The target is a toxin of the RelE/ParE family, from a type II toxin-antitoxin system of Actinomycetes. The site spans strands, loops and parts of helices, and is rich in arginine and lysine.

Target sequence: MDRWLKELSPAKRELVASFVAETVEVRGPMLLETPLLKSLGSGLSELRIRGRLPGVGQEALLRVFVHFHGSRQVLILGGYDKGRDPSKRRQQREIATARGRLREFRQH

The binder is an antibody Fv with a heavy and a light chain.

Starting sequences: VH: QITLKESGPTLVKPTQTLTLTCTVSGFSLTKHYVNWIRQPPGKALEWLGVIATKGATQYNAAFMSRLTITKDNSKNQVVLTMNNMDPVDTATYYCARIDSDEYDWALDYWGQGTLVTVSS VL: DIQMTQSPSSLSASVGDRVTITCKASQDIKGYLAWYQQKPGKAPKLLIYDAKKLFTGVPDRFSGSGYGTDFTFTISSLQPEDIATYFCQQYYMLPLTFGQGTKLEIK

In silico complex, binder last:
Amino acid sequence: MDRWLKELSPAKRELVASFVAETVEVRGPMLLETPLLKSLGSGLSELRIRGRLPGVGQEALLRVFVHFHGSRQVLILGGYDKGRDPSKRRQQREIATARGRLREFRQH
Amino acid sequence: QITLKESGPTLVKPTQTLTLTCTVSGFSLTKHYVNWIRQPPGKALEWLGVIATKGATQYNAAFMSRLTITKDNSKNQVVLTMNNMDPVDTATYYCARIDSDEYDWALDYWGQGTLVTVSS
Amino acid sequence: DIQMTQSPSSLSASVGDRVTITCKASQDIKGYLAWYQQKPGKAPKLLIYDAKKLFTGVPDRFSGSGYGTDFTFTISSLQPEDIATYFCQQYYMLPLTFGQGTKLEIK
């Protein structure tokens, strides 16, 4: 969960933090099945974040896996930059990792 | 190979309910979203709503009170139901798909459209 | 709702000309923009997604650029078969909204 977030560049981390604060925390589950938030089933969702980064020729196309816990918590369970690796193999690996982290969370 | 085709009545009287069917081929409704969009004569396209792979729907708030989208995955059909039709609802109605992983919410394939005229 | 405003509403150009159409969003939509071609009596066709990416099978004379609120669609060398209406669409948030279209004619 937080390992991926901590390994992001400062600019990408700020992009995620801004988007979560300005959009996800305001609208939450109302975003499901909109361009910004895709349901993956079983409580896992894919947040779709796009932003230009200073000094980079292309924008970040971040996919962030989240779980809405209770009324106010958003758990970040992983993610990747689709702009750097658009392969379906990478997508499926990252989804599988996020599902494992959600299972671990629920076992407590 | 990927096709969508709208079918249903072309003439509807005011107050009646419109039912249109989008029949799809070359892809699965379990893997792609389908939208309904309309274009009144001489006006911009208007998005009506979408049905997602697992059956959840999102509707344009302007039409939400009289709009229902359903589907039958095994029949490759997506159905639009729109109650209380009015002459201002005269438009060409399209269904169109989304491949959210490849092209985000761009509408990659469209049906030919069907003109629905609402008059007495 | 996010309004999409296209300019111009109609355009007449000669074969071989560079054609430019603009689309302006009423708020920041990042790069969540598509361009479509619609010929009379036919289904719309996707040309450009993510503001600048070419859809499969689309000739490379078509291109898109822009980010945020101001977007440009370009045909580098107009061909006779490019007679159509062109429109933009945002997909940053719902409802999905469309430009009013630009009718392109050949002189």

Numbering runs sequentially along each chain. Binder residues are marked heavy or light, and all others belong to the target. At the start, heavy Trp105 and light Leu94 rest on the target loop running from Glu33 to Pro35, while binder aspartates face Lys38, Arg48 and Arg50. Every structure and every change in binding described here is computed rather than measured.

Light Leu96, in CDR-L3, has no lasting contact with the target. Does changing light leucine 96 to aspartate sacrifice binding strength? Yes, a great deal of predicted strength is lost, and the start remains the running best. The variant cannot be placed reliably on the target, so contacts offer no explanation. This position usually lies where the heavy and light chains meet, and a charge there may unsettle the binding loops.

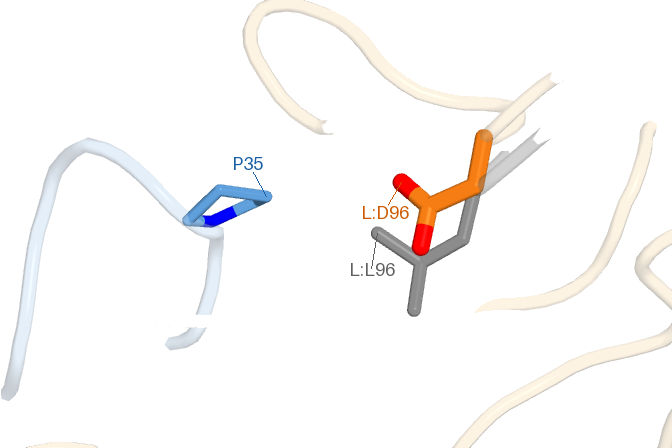
Light leucine 96 to aspartate, with the old side chain in gray, the new one in orange and target Pro35 in blue. The close-ups each come from a single predicted structure, whose polar contacts are dashed; some don't hold up in repeat predictions, and the text doesn't count them.

Light Asp50, in CDR-L2, forms a salt bridge with Arg50 of the target. Is changing light aspartate 50 to glutamate likely to make the binder stickier? No, it is predicted to be far less sticky, and the change is dropped. No dependable bound structure emerges. Glutamate keeps the charge but adds a carbon, which suggests that reach matters here as well as charge.

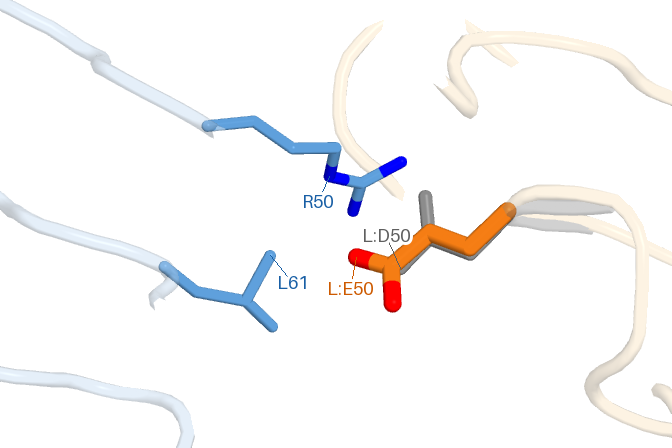
Light aspartate 50 to glutamate, laid onto the earlier pose beside target Arg50 and Leu61.

Heavy Asp104, in CDR-H3, pairs with Arg48. On changing heavy aspartate 104 to lysine, does the variant bind less or more avidly than the running best? Far less avidly, by prediction, so aspartate stays. How this variant would sit is uncertain, but reversing the charge probably turns attraction to the target's arginines into repulsion.

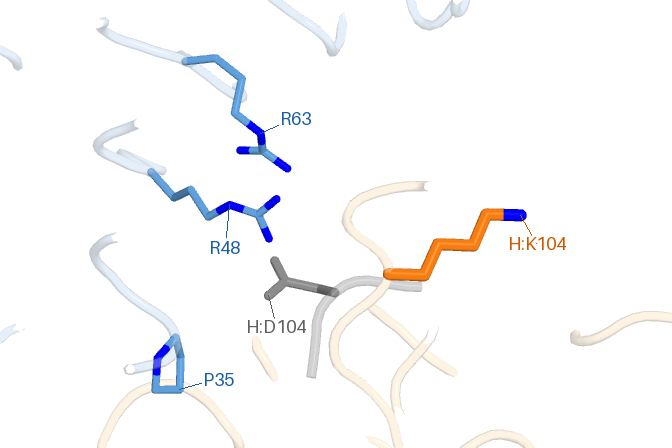
Heavy aspartate 104 to lysine, laid onto the earlier pose near target Pro35, Arg48 and Arg63.

Light Tyr32, in CDR-L1, lies against Arg50 and hydrogen bonds to the backbone of Arg48. Does changing light tyrosine 32 to leucine cost binding strength? No, predicted strength improves, and this variant becomes the running best.

Leucine still lies against Arg50, while heavy Asp104 switches its salt bridge from Arg48 to Arg50. Hydrogen bonds from the light Gly31 backbone to Arg50 and from light Tyr67 to Glu59 disappear, along with the old tyrosine's own. Removing the bulky ring may let Arg50 settle between the binder's aspartates, which could outweigh those losses.

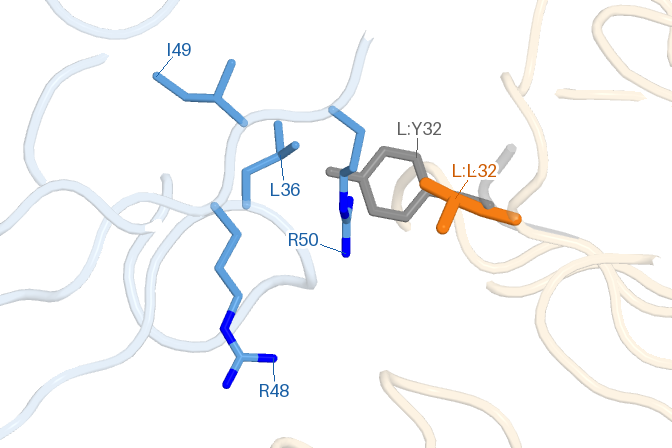
Light tyrosine 32 to leucine, with target Leu36, Arg48, Ile49 and Arg50.

Light Met93, in CDR-L3, only grazes Pro35. Is changing light methionine 93 to aspartate likely to make the binder stickier? Yes, it is predicted to be stickier, and the change joins light Leu32 in the running best. The aspartate forms a salt bridge with Arg27, and light Tyr67 regains its hydrogen bond to Glu59. The gain plausibly comes from trading an underused nonpolar side chain for an acid with a positive partner in reach.

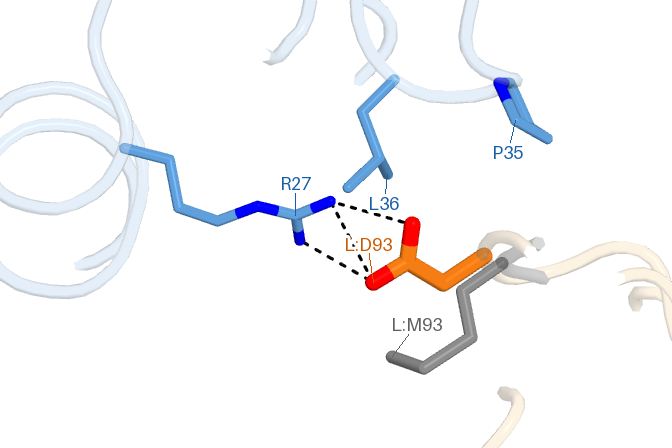
Light methionine 93 to aspartate, with target Arg27, Pro35 and Leu36.

Heavy Asp101, in CDR-H3, forms salt bridges with Lys38 and Arg48 and a hydrogen bond from its backbone to Lys82, but it also sits near the like charge of Glu46. Does changing heavy aspartate 101 to glutamine make binding less or more avid? Much less avid, the prediction says, and the running best stands. The variant finds no convincing position on the target. A neutral amide should ease repulsion from Glu46, but the salt bridges seem to be worth much more.

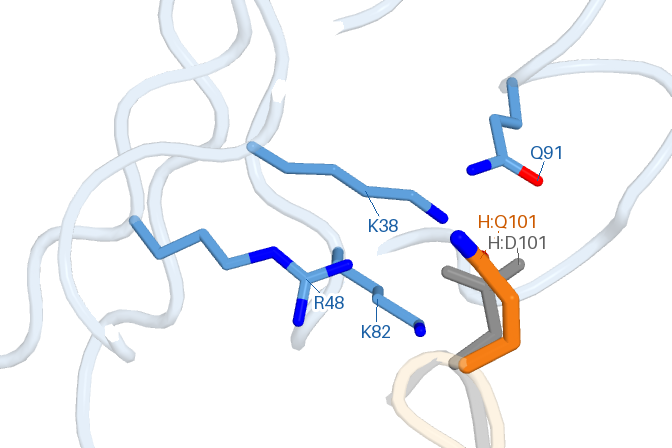
Heavy aspartate 101 to glutamine, laid onto the earlier pose among target Lys38, Arg48, Lys82 and Gln91.

Heavy Asp101 therefore still bridges Lys38 and Arg48. Does changing heavy aspartate 101 to isoleucine sacrifice strength? Yes, predicted strength falls steeply, and aspartate is kept. Again there is no trustworthy complex to inspect. With polar and nonpolar replacements both faring badly, the missing negative charge is the likeliest common cause.

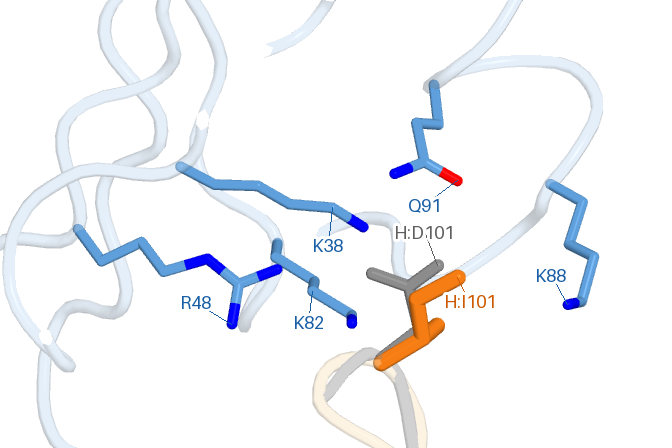
Heavy aspartate 101 to isoleucine, laid onto the earlier pose among target Lys38, Arg48, Lys82, Lys88 and Gln91.

Light Tyr91, in CDR-L3, just brushes Pro35. Is changing light tyrosine 91 to asparagine likely to add stickiness? No, predicted binding is about unchanged, and the change is not carried forward. Asparagine brushes Pro35 too, and neighboring light Tyr92 settles against Leu36. The ring at light position 91 appears to contribute little.

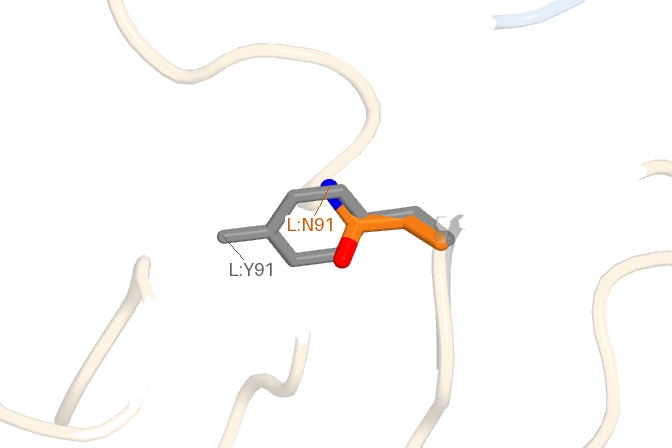
Light tyrosine 91 to asparagine, with no target residue near enough to be drawn.

In the running best, light Tyr92 of CDR-L3 makes only glancing contact with Phe19, Pro35 and Leu36. On changing light tyrosine 92 to phenylalanine, does the variant bind less or more avidly? About equally avidly, as modelled, so tyrosine stays. Phenylalanine skims Pro35 and Leu36, and the missing hydroxyl presumably has no important partner.

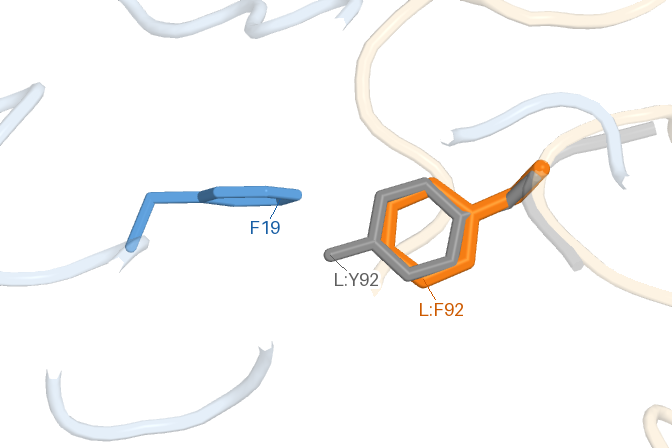
Light tyrosine 92 to phenylalanine, with target Phe19.

Light Leu32, carried forward from an earlier step, rests against Arg50. Does changing light leucine 32 to serine give up strength? No, computed strength improves, and serine enters the running best alongside light Asp93.

The serine hydrogen bonds to Arg50. Elsewhere, heavy Glu102 gains a salt bridge with Lys88, the light Gly31 backbone hydrogen bonds to Glu59, and light Tyr92 closes onto Leu36. A small polar side chain probably suits the charged end of the arginine better than a hydrocarbon does, and may let the surrounding loops fit more closely.

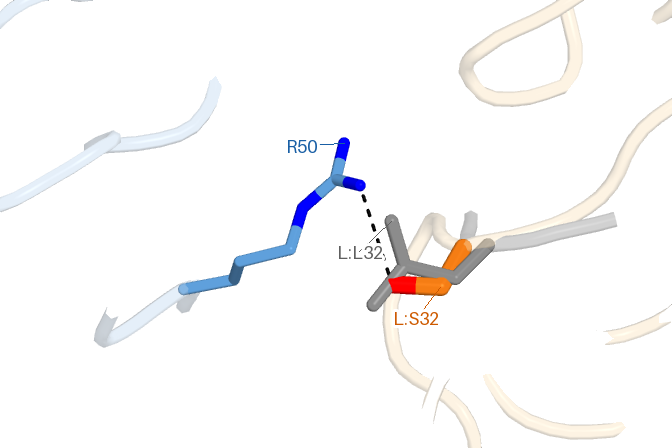
Light leucine 32 to serine, with target Arg50.

Now that light Tyr92 leans on Leu36, is changing light tyrosine 92 to phenylalanine likely to make the binder stickier? No, predicted binding is again much the same, and the running best is retained. Phenylalanine touches Pro35 and Leu36 only lightly, so neither the hydroxyl nor the closer packing seems to count for much.

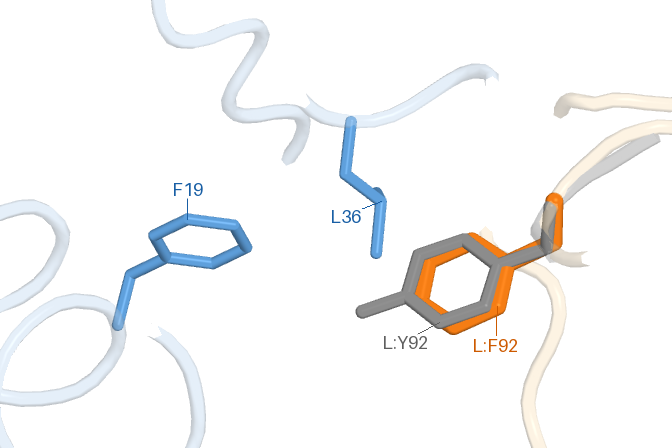
Light tyrosine 92 to phenylalanine, with target Phe19 and Leu36.

Heavy Asp104 now has its salt bridge with Arg50. Does changing heavy aspartate 104 to threonine leave the binder less or more avid? Far less avid, by prediction, and the change is set aside. Threonine holds no steady contact with the target. Heavy Tyr103 comes to rest on Arg48, but heavy Ser100 loses its hydrogen bonds to Lys38 and Arg48, and heavy Asp101 loses its bridge to Lys38. Taken with the lysine variant, this suggests that the acid both holds an arginine and helps position the rest of CDR-H3.

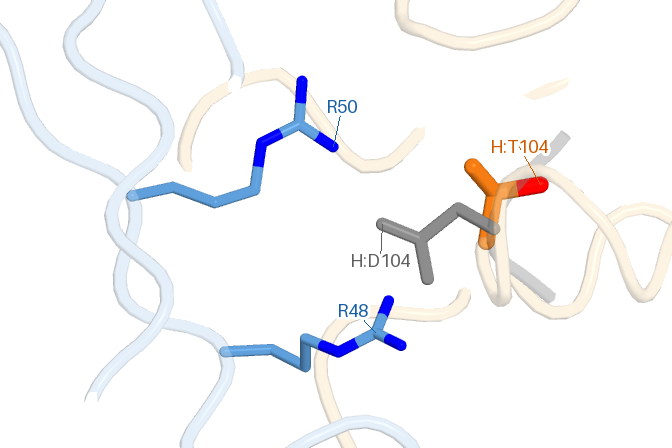
Heavy aspartate 104 to threonine, with target Arg48 and Arg50.

Light Asp50 also pairs with the target's Arg50. Does changing light aspartate 50 to alanine sacrifice strength? Yes, predicted strength drops, and aspartate remains. Alanine scarcely reaches Arg50, light Ser32 loses its hydrogen bond to that arginine, and heavy Ser100 trades a hydrogen bond with Lys38 for one with Arg48. Since glutamate also fares poorly, the position appears to need both the charge and the short reach of aspartate.

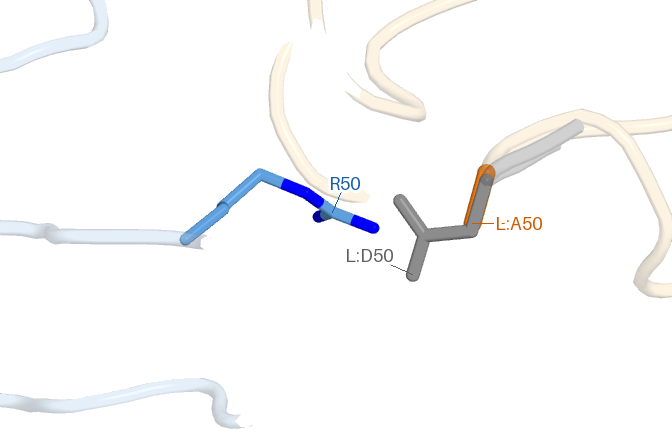
Light aspartate 50 to alanine, with target Arg50.

Light Lys30, in CDR-L1, lies alongside Arg50. Is changing light lysine 30 to aspartate likely to make the binder stickier? No, it is predicted to be far less sticky, so lysine is kept. The aspartate lies against Arg50 without forming a salt bridge. Heavy Tyr33 loses its packing with Glu33, heavy Asp101 its hydrogen bond to Gln91, and light Tyr92 its packing with Leu36. The local contact does not explain so large a loss, though these scattered effects hint that the whole binder shifts.

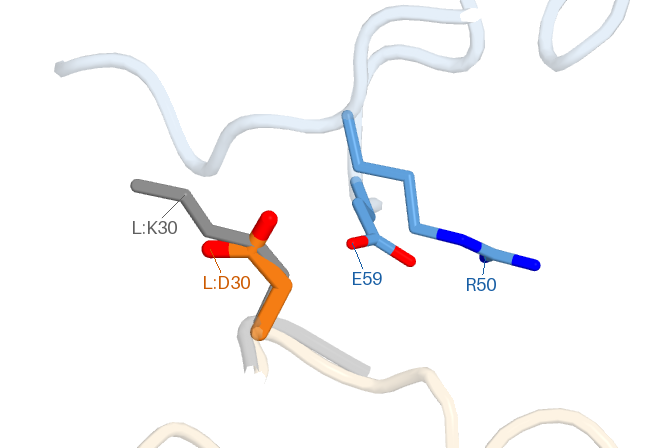
Light lysine 30 to aspartate, with target Arg50 and Glu59.

Light Tyr92 still leans on Leu36 in the running best. On changing light tyrosine 92 to glycine, does the variant bind less or more avidly? About equally avidly, as computed, and tyrosine stays. Glycine has only faint contact with Pro35 and Leu36. That the whole side chain can go suggests that a residue may touch the target while adding little.

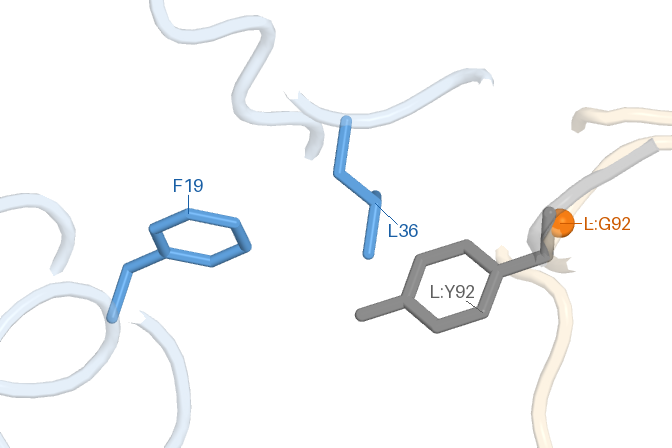
Light tyrosine 92 to glycine, with target Phe19 and Leu36.

Heavy Ala52, in CDR-H2, sits against Glu33. Does changing heavy alanine 52 to serine cost strength? No, predicted strength is roughly preserved, though without a clear gain the change is not kept. Serine sits against Glu33 in the same way. Its hydroxyl seems to fit, but makes no new hydrogen bond to the target.

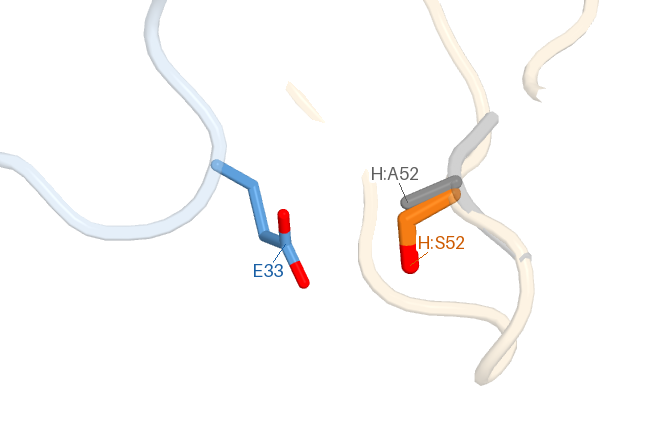
Heavy alanine 52 to serine, with target Glu33.

Light Ser32 hydrogen bonds to Arg50. Is changing light serine 32 to isoleucine likely to make the binder stickier? No, it is expected to be less sticky, and serine stays. Isoleucine presses against Arg50 but cannot supply the hydrogen bond. The light Gly31 bond to Glu59 and the light Tyr92 packing with Leu36 also vanish. Along with tyrosine and leucine, this points to a preference for a small polar residue here.

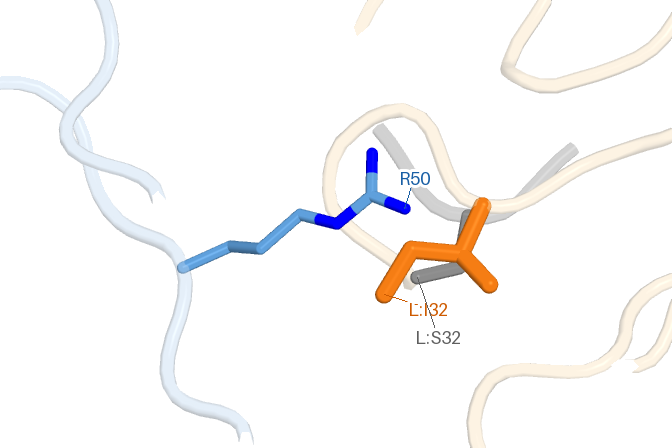
Light serine 32 to isoleucine, with target Arg50.

The best design overall carries two changes from the start: light tyrosine 32 to serine and light methionine 93 to aspartate. It is predicted to bind far better than the starting design, and its interface is modelled with confidence.

Final sequences: VH: QITLKESGPTLVKPTQTLTLTCTVSGFSLTKHYVNWIRQPPGKALEWLGVIATKGATQYNAAFMSRLTITKDNSKNQVVLTMNNMDPVDTATYYCARIDSDEYDWALDYWGQGTLVTVSS VL: DIQMTQSPSSLSASVGDRVTITCKASQDIKGSLAWYQQKPGKAPKLLIYDAKKLFTGVPDRFSGSGYGTDFTFTISSLQPEDIATYFCQQYYDLPLTFGQGTKLEIK

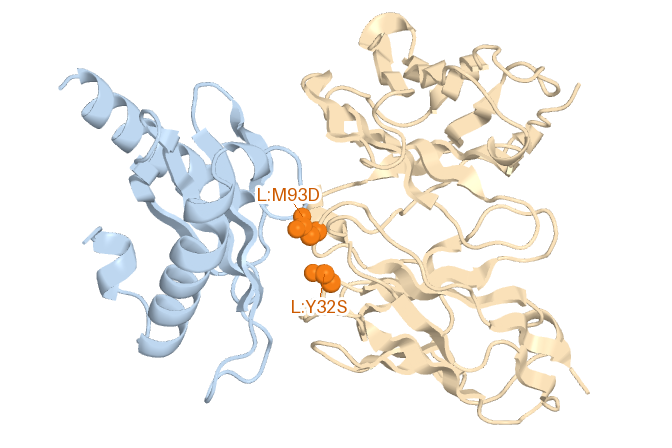
The whole final complex, with the target in pale blue, the binder in pale orange and the side chains that differ from the start as orange spheres.

Against this target, the predictions favor short acidic side chains placed precisely opposite its positive charges. Heavy Asp101 meets Lys38 and Arg48, heavy Asp104 and light Asp50 share Arg50, and light Asp93 reaches Arg27. Beside Arg50, they favor a small hydrogen-bonding residue such as serine at light position 32. Heavy Tyr33, heavy Trp105 and light Leu94 cover the loop from Glu33 to Pro35, and light Tyr67 in the framework lies on Gly51, Arg52 and Glu59, though no step tests these residues. Light positions 91 and 92 and heavy position 52 tolerate the replacements tried, without benefit.

The predictions argue against removing the charge at heavy 101, heavy 104 or light 50, lengthening the acid at light 50, and placing bulk at light 32. Nor do they reward negative charge everywhere: light Lys30 and light Leu96 are both far better kept than turned into aspartate.